Side-chain substitutions in a minibinder for a HEPN domain-containing protein

The starting design is a 67-residue minibinder with two helices, modelled against a HEPN domain-containing protein from Rhodobacterales.

Target sequence: MAPRPDPKLADGFLKTARQLIPRRQKPDQAGLRRSISSSYYAMFHALARLCADGLLGTQPAKRSNKAWVEVYRGLAHGECLQACQRAHKVAFPQEIKDFTDSFQQLLTDRERADYDPTARFSKEDALKTLGLAEAAVAALQGVSMRDRRAFAAWVLITSPGAQKARKQA

Starting binder sequence: MDDKEIAKALKRMKDYFRKELDEIFKDVDDDKEIYDFLVRIMDEVEELFDEELKELISLAKKKEKKR

Predicted starting complex, target first:
């Protein structure tokens, strides 16, 4: 009925972010800004997959794919940010703590890249941001299922997103 | 079961677990105890605190099984 969701969007955003950084051409700001934004979205999609997999399971044939998609789509940037900011309160492994630090940094970088007309970014800035995203996404694959499920629970339930959404609506 | 009903059940589950977590934060500063609570939540997903989410998970498991 509905097509299966694509679980590898994070990898796609990493590839796009790298392709947007020229190797030999003079970089332009739009390309560098899109690269930085794509690096952040790679982390966001990796986190969304972690949450959906944690709650519904990793095997499409053994889970409700409709529920998986609803969890995936239900994540909000601000809720994820708050969960990452507060992650020090939980005994997560270092790989998760590093992911949460990088998430906070890249969300800030993405907001500047998308919306701040006075910001200027170098090729080095875009490469550094991409490197942080690549390392963080890869590190999530190395943590245990137990740790990933704990982090998924933290992200899904600790955020005051309902209160924040009401204030901004 | 449609997407709106699934989203509603997930929101009720989130609100329930958030209330439980907020109570823990009042009395607990131990990062390992908070971690253990998070693992317990995910281990108890199949026993659902909200009847609607129980039905969603149970229906998905039944549909994936063959007789």
């Amino acid at each position: 009925m509905a097509p299966r969701p694509d679980p590898k969007l994070a990898d796609g955003f990493l590839k796009t972010a790298r392709q947007l950084i020229p190797r030999r051409q003079k970089p332009d700001q739009a390309g560098l800004r899109r690269s930085i934004s794509s690096s952040y979205y790679a982390m966001f999609h990796a986190l969304a997959r972690l949450c959906a997999d944690g709650l519904l399971g990793t095997q499409p044939a053994k889970r409700s794919n409709k529920a998986w998609v609803e969890v995936y789509r239900g994540l909000a940037h601000g809720e994820c940010l708050q969960a990452c900011q507060r992650a020090h309160k939980v005994a997560f492994p270092q790989e998760i703590k590093d992911f949460t630090d990088s998430f906070q940094q890249l969300l800030t970088d993405r907001e500047r890249a998308d919306y701040d007309p006075t910001a200027r970014f170098s090729k080095e800035d875009a490469l550094k941001t991409l490197g942080l995203a690549e390392a963080a996404v890869a590190a999530l694959q190395g943590v245990s299922m137990r740790d990933r499920r704990a982090f998924a629970a933290w992200v899904l339930i600790t955020s005051p997103g309902a209160q924040k959404a009401r204030k901004q609506a | 079961m449609d997407d709106k009903e699934i989203a509603k059940a997930l929101k009720r589950m989130k609100d329930y677990f958030r209330k439980e977590l907020d109570e823990i934060f009042k009395d607990v500063d131990d990062d390992k105890e908070i971690y253990d609570f998070l693992v317990r939540i995910m281990d108890e997903v199949e026993e659902l605190f909200d009847e609607e989410l129980k039905e969603l998970i149970s229906l998905a498991k039944k549909k994936e099984k063959k007789r």

All structures and binding outcomes here are computed from models of the interface, and none is measured.

On the binder's first helix, Ile6 and Leu10 lie against target Glu70 and its neighbours, Lys14 pairs with target Glu79, and Phe17, Arg18 and Leu21 gather around target Ile157. On the second helix, Tyr35 and Leu38 cover a largely nonpolar patch around target Val90, Phe92 and Ala150, while Met42 rests on target Leu55 and Ala153. Binder Asp36 and Asp43 form salt bridges with target Arg146 and Arg149, respectively. Each variant is made from, and compared with, the best design so far, called the parent sequence.

1. Benchmarked against the parent sequence, the Ala7Ile + Phe17Val + Tyr35Val + Leu38Gly variant ranks lower for predicted binding. It has no reliable pose. Three substitutions shrink side chains that met the target, including the two over target Val90 and Phe92. Lost packing is a plausible cause, though no single substitution can be blamed. The parent stays.

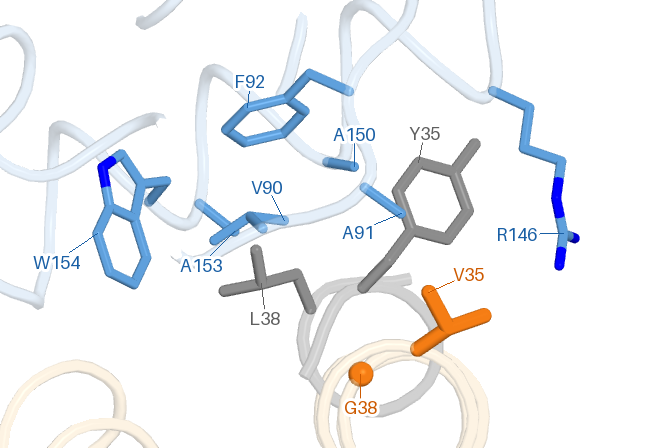
Tyr35Val and Leu38Gly laid onto the parent's pose near target Val90, Phe92 and Ala150, with old side chains gray, new ones orange and target residues blue. Only one of the repeated predictions is pictured each time, with dashes for its possible hydrogen bonds; the description keeps to bonds found in a majority of the models.

2. Leu21Tyr, in the first helix, seems to help predicted binding greatly. Leucine touched only target Ile157, whereas tyrosine also reaches target Trp154, and binder Arg18 gains a contact with target Ala162. The broad ring probably covers this hydrophobic surface more fully. The variant becomes the parent.

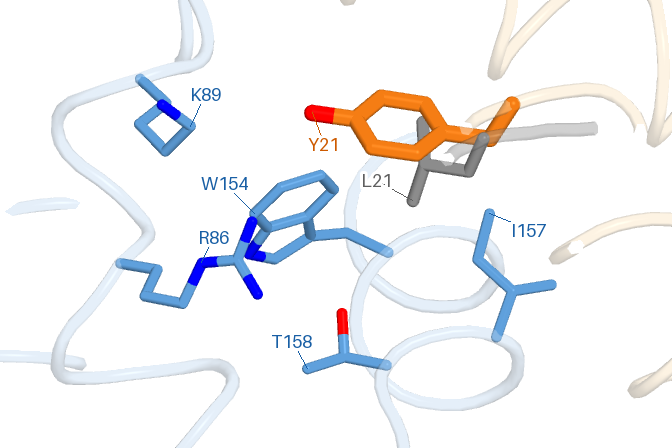
Leu21Tyr with target Trp154, Ile157 and Thr158.

3. With Asp3Ser, near the start of the first helix, predicted binding weakens sharply. Aspartate formed a salt bridge with target Lys66 but sat close to the like charge of target Glu70. Serine gives up the bridge and hydrogen-bonds to Glu70, while binder Arg18 loses target Ala162. The exchange may be a poor one in this parent, although it hardly explains so large a drop. The parent is retained.

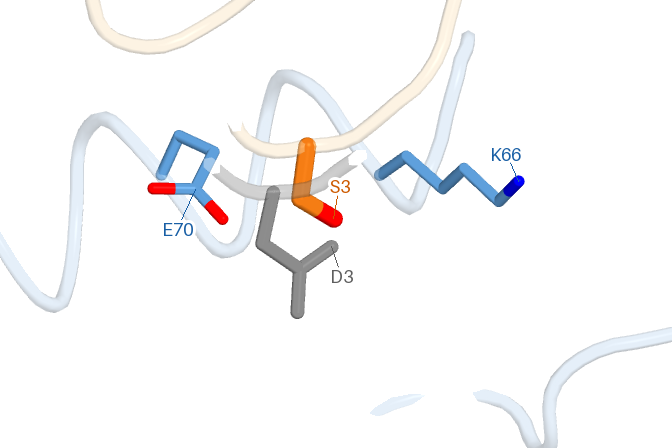
Asp3Ser with target Lys66 and Glu70.

4. The Asp50Gln variant ranks about level with the parent for predicted binding. This second-helix position had no steady target contact, and glutamine only grazes target Leu55 and Leu56. Binder Arg18 again loses target Ala162, which suggests that contact matters little. The substitution is not kept.

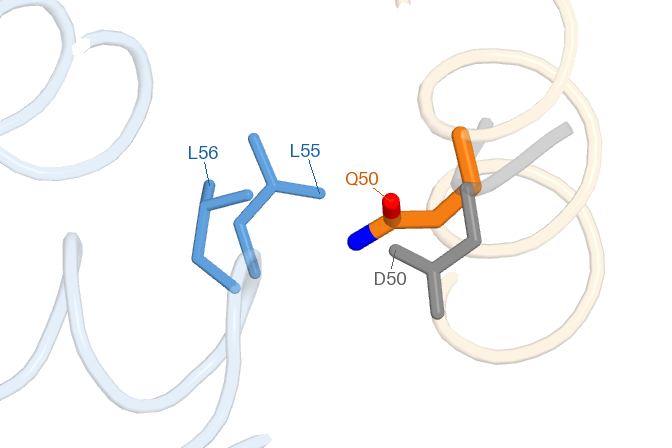
Asp50Gln with target Leu55 and Leu56.

5. Asp3Ser + Asp31Pro + Lys32Asn + Glu33Ala seems to help predicted binding. At the start of the second helix, Pro31 preserves the backbone hydrogen bond to target Ala91 and adds target Lys89 to its contacts with Val90 and Ala91. Residue 32 still only brushes Ala91, and residue 33 stays clear of the target. Ser3 both hydrogen-bonds to and rests against target Glu70. Proline often suits a helix's first turn, but its share is unknown. Since Asp3Ser alone was unfavorable, its companions apparently offset or alter its effect. All four are carried forward.

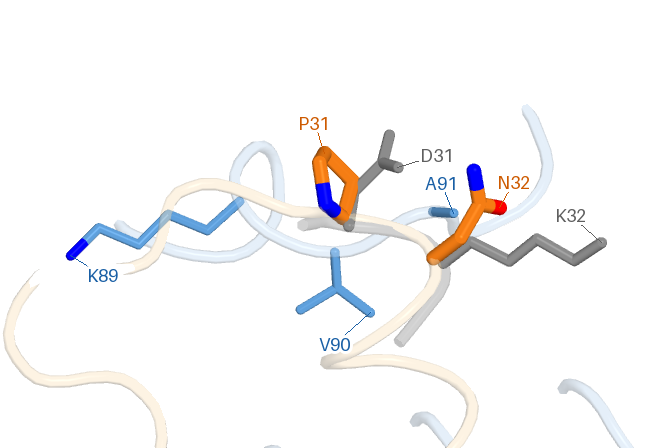
Asp31Pro and Lys32Asn with target Lys89, Val90 and Ala91.

6. With Ile6Thr + Tyr21Val + Leu38Phe + Val39Ile, predicted binding weakens greatly. The model cannot place this variant with confidence. It removes the ring that lay on target Trp154 and shrinks the side chain beside target Ala67. It also enlarges those facing target Ala150, Ala153 and Arg146. Gaps, crowding or both could be responsible, and the parent stays.

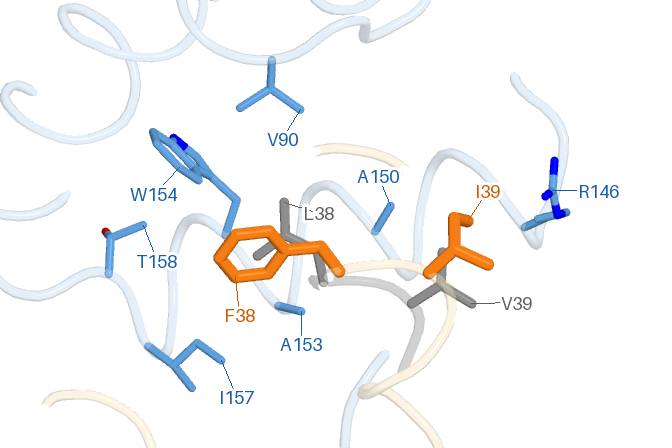
Leu38Phe and Val39Ile with target Val90, Arg146, Ala150, Ala153 and Trp154.

7. Set against the parent, the Tyr35Phe variant ranks far lower for predicted binding. No dependable pose emerges. Tyrosine lay against target Val90, Ala91, Phe92, Arg146 and Ala150 and hydrogen-bonded to target Asp147. Phenylalanine lacks only the hydroxyl, so that bond probably helps fix the ring in place. Tyr35 is retained.

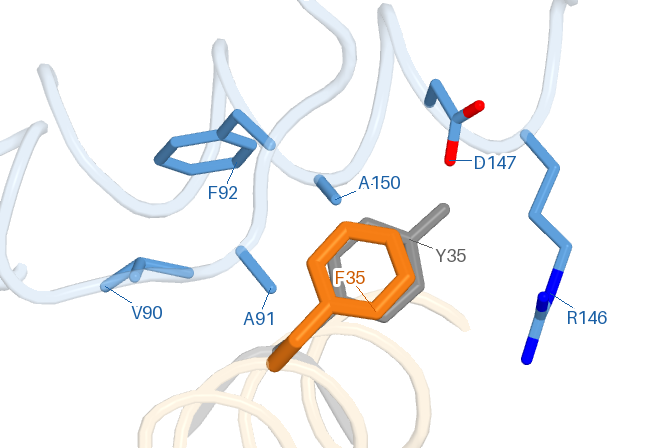
Tyr35Phe with target Val90, Phe92, Arg146, Asp147 and Ala150.

8. Ala7Arg, in the first helix, seems to make little difference to predicted binding. Alanine scarcely reached target Glu70, whereas arginine lies against it and forms a salt bridge. Exposed charge pairs often gain little, because water already solvates both partners well, and that may apply here. The parent is unchanged.

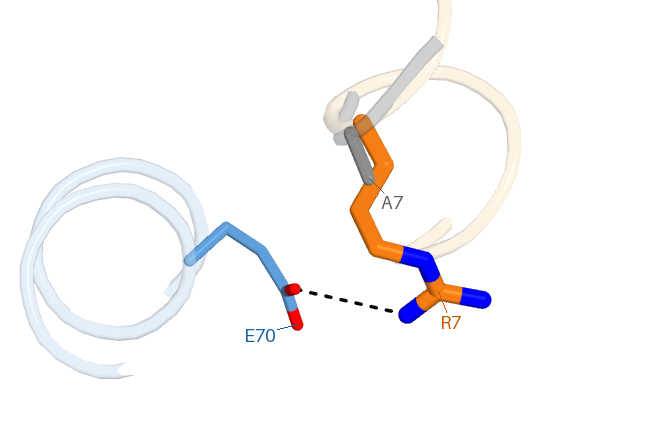
Ala7Arg with target Glu70.

9. With Met1Phe + Ala7Pro + Tyr35Phe, predicted binding falls steeply. The variant's placement is uncertain. Binder Met1 and Ala7 made only glancing contacts, with target Lys66 and Glu70 respectively, but proline could disrupt the first helix. Removing the Tyr35 hydroxyl was already very costly alone and may suffice to explain the result. None is kept.

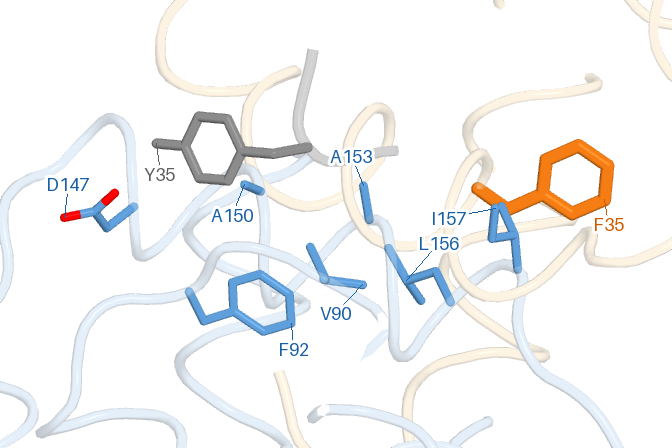
Tyr35Phe laid onto the parent's pose, with target Val90, Phe92, Asp147 and Ala150.

10. The Tyr21Asp + Val45Ala + Glu46Tyr + Phe49Tyr variant ranks far below the parent for predicted binding. It too lacks a trustworthy pose. A charge replaces the ring on target Trp154, the side chain on target Leu55 shrinks, and the acid paired with target Arg149 disappears. The ring on target Leu56 also gains a hydroxyl. Any of these could contribute, and the parent stays.

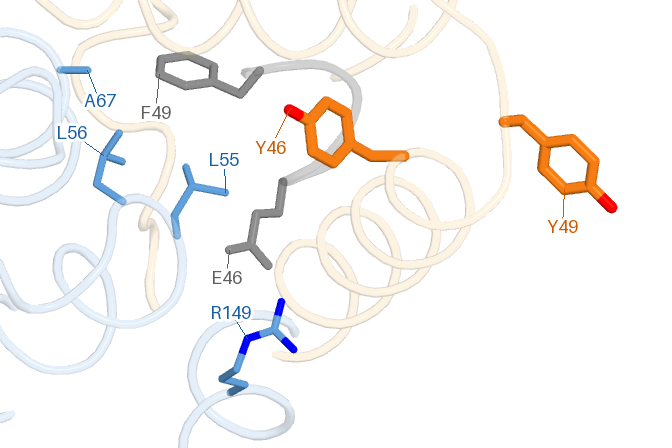
Phe49Tyr and Glu46Tyr laid onto the parent's pose, with target Leu55, Leu56, Ala67 and Arg149.

11. Tyr35Leu seems to hurt predicted binding badly. Of tyrosine's target partners, leucine keeps only Arg146, losing both the nonpolar patch and the hydrogen bond to Asp147. Binder Asp36 gains a salt bridge with Arg146, but binder Ser3 and Phe49 lose packing on target Glu70 and Leu56, respectively. Hydrophobic character alone appears insufficient at position 35, and tyrosine remains.

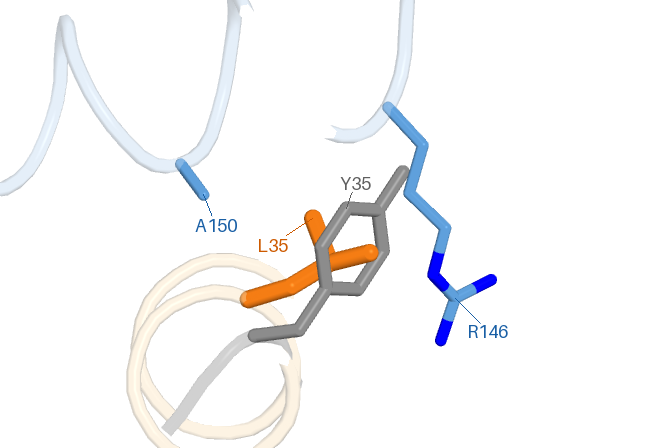
Tyr35Leu, with the old binder laid onto the new pose, beside target Arg146 and Ala150.

12. With Asp2Thr + Ile24Leu + Val45Met, predicted binding improves. Thr2 just brushes target Lys66, and Leu24 makes no steady target contact. In the second helix, Val45 touched target Leu55, whereas the longer, flexible Met45 reaches target Ala153, Leu156 and Ile157. Binder Met42 adds target Leu156, and binder Phe49 adds target Leu55 and Val71. Met42 loses its backbone hydrogen bond to target Arg149, and binder Leu10 leaves target Glu70. Fuller nonpolar packing is a likely explanation, though Val45Met is not tested alone. This variant becomes the parent.

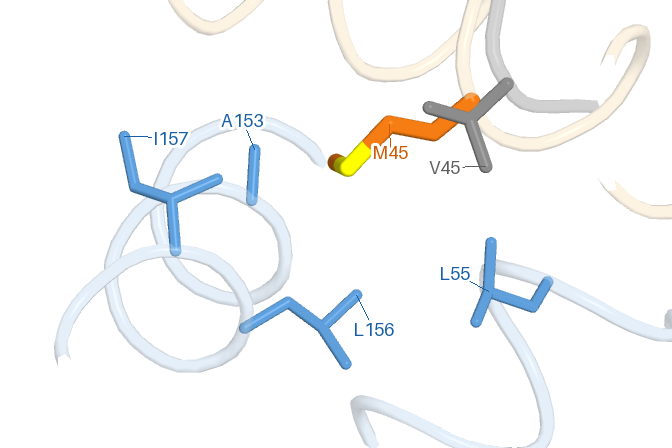
Val45Met with target Leu55, Ala153, Leu156 and Ile157.

13. Benchmarked against the new parent, the Asp50Gln variant ranks about equally for predicted binding. Glutamine again makes only a glancing approach to target Leu55 and Leu56, where aspartate had no steady contact. The position seems peripheral in both backgrounds, and Asp50 stays.

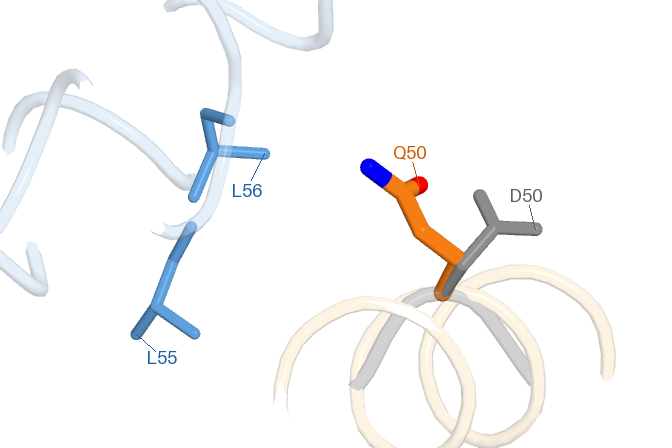
Asp50Gln beside target Leu55 and Leu56.

14. Ile6Asn + Lys14Leu + Arg18Tyr + Glu46Ile seems to hurt predicted binding. Asn6 keeps target Glu70 but loses Lys66 and Ala67. Leu14 stays on target Leu156 without the salt bridge to target Glu79, and Ile46 trades the bridge to target Arg149 for contact with target Leu55. Tyr18 touches target Arg166, abandoning arginine's hydrogen bond to the target Ile157 backbone and its packing there. The new contacts apparently fail to repay these combined losses, so the parent is retained.

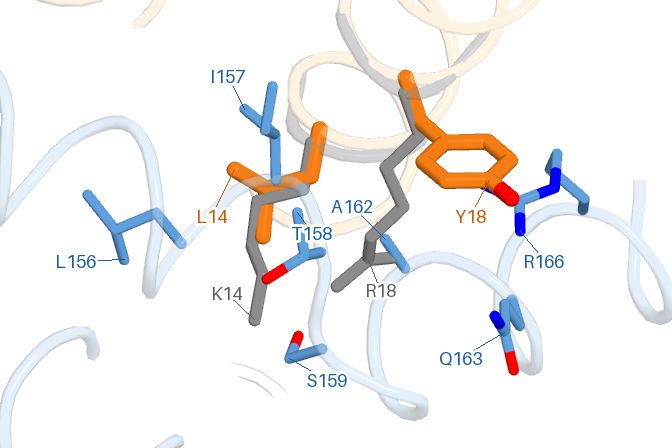
Arg18Tyr and Lys14Leu with target Leu156, Ile157, Ser159 and Arg166.

15. With Tyr21Phe + Lys26Glu + Ile34Gly + Met42Phe, predicted binding weakens greatly. Phe21 still meets target Trp154 and Ile157, and Glu26, in the binder's loop, only skims target Arg166. Phe42 keeps methionine's contacts except target Leu156. Gly34 gives up nearly all of isoleucine's packing on target Lys89 and Val90, and glycine may also loosen the second helix. The cause cannot be singled out, and none is kept.

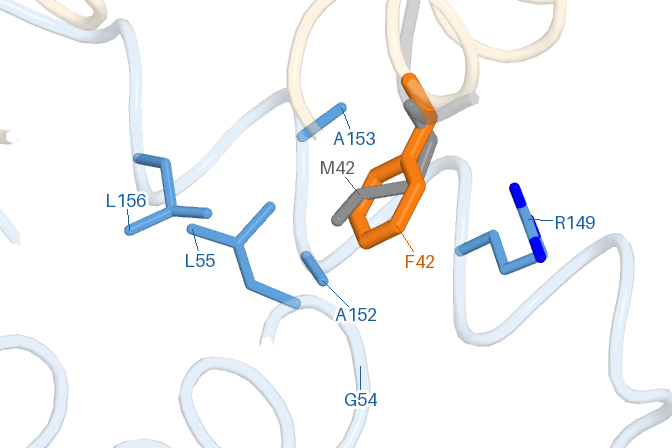
Met42Phe with target Gly54, Leu55, Arg149, Ala153 and Leu156.

16. The Ile57Glu variant ranks about the same as the parent for predicted binding. Neither side chain makes steady contact with the target from this spot late in the second helix, which probably explains why a new charge is tolerated. The parent stays.

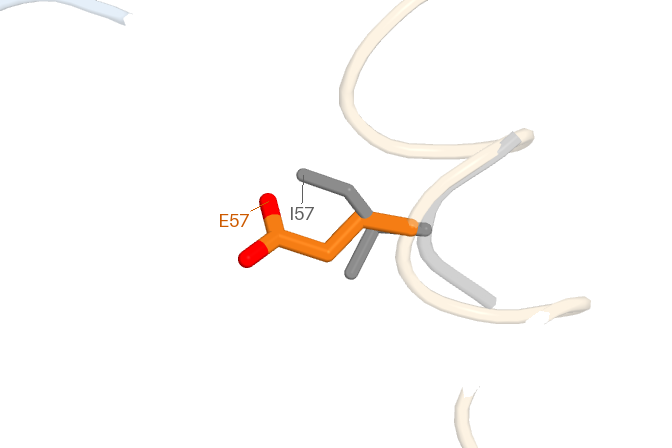
Ile57Glu, with no target residue near enough to be drawn.

17. Ser3Tyr + Arg18Ile + Glu46Trp seems to hurt predicted binding. Tyr3 lies against target Lys66 and Val69 in place of hydrogen-bonding to target Glu70. Ile18 still touches target Ile157 and Ser159 but cannot supply arginine's hydrogen bond. Trp46 packs against target Leu55 and bonds to its backbone, sacrificing the salt bridge to target Arg149. As in variant 14, losing polar contacts at positions 18 and 46 may contribute. The parent is retained.

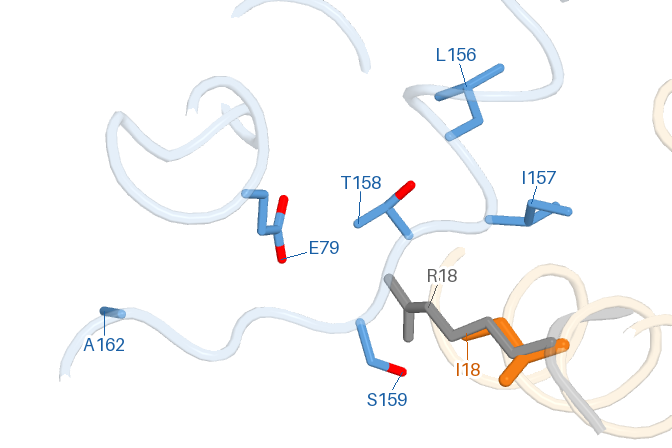
Arg18Ile with target Leu156, Ile157, Thr158 and Ser159.

The best design is variant 12, which carries Asp2Thr + Asp3Ser + Leu21Tyr + Ile24Leu + Asp31Pro + Lys32Asn + Glu33Ala + Val45Met. It ranks far above the starting design for predicted binding, and its interface is modelled with confidence.

Final binder sequence: MTSKEIAKALKRMKDYFRKEYDELFKDVDDPNAIYDFLVRIMDEMEELFDEELKELISLAKKKEKKR

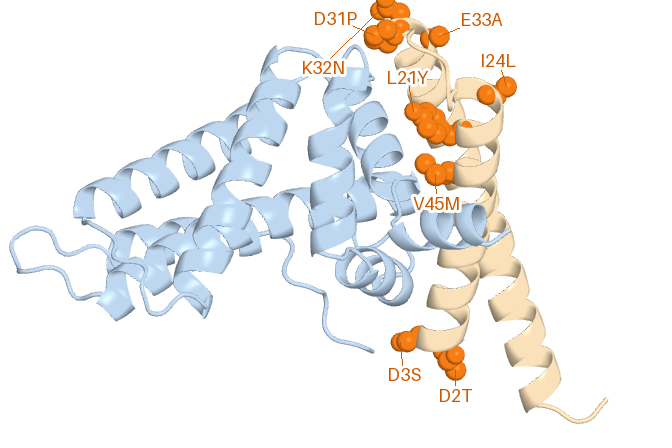
The final complex, with the target pale blue, the binder pale orange and the side chains that differ from the start as orange spheres.

The predictions favor a binder that covers this target's nonpolar surface and meets the polar groups along its edges. The clearest preferences are for two binder tyrosines. Tyr35 lies over target Val90, Phe92 and Ala150 and hydrogen-bonds to target Asp147, while Tyr21 spans target Trp154 and Ile157.

Other preferences are less certain because they come from combined substitutions. The models favor aliphatic side chains at binder positions 6, 34 and 38, and proline at 31 beside target Ala91. Methionines at 42 and 45, together with Phe49, cover the surface from target Leu55 to Ile157. Around this core, the favored design pairs binder Lys14 with target Glu79, binder Arg18 with the target Ile157 backbone, and binder Glu46 with target Arg149.

The predictions argue against replacing Tyr35, even with phenylalanine, and against combinations that shrink core side chains or trade the polar contacts for hydrophobic bulk. Position 3 depends on its background, and the substitutions Ala7Arg, Asp50Gln and Ile57Glu offer no predicted gain.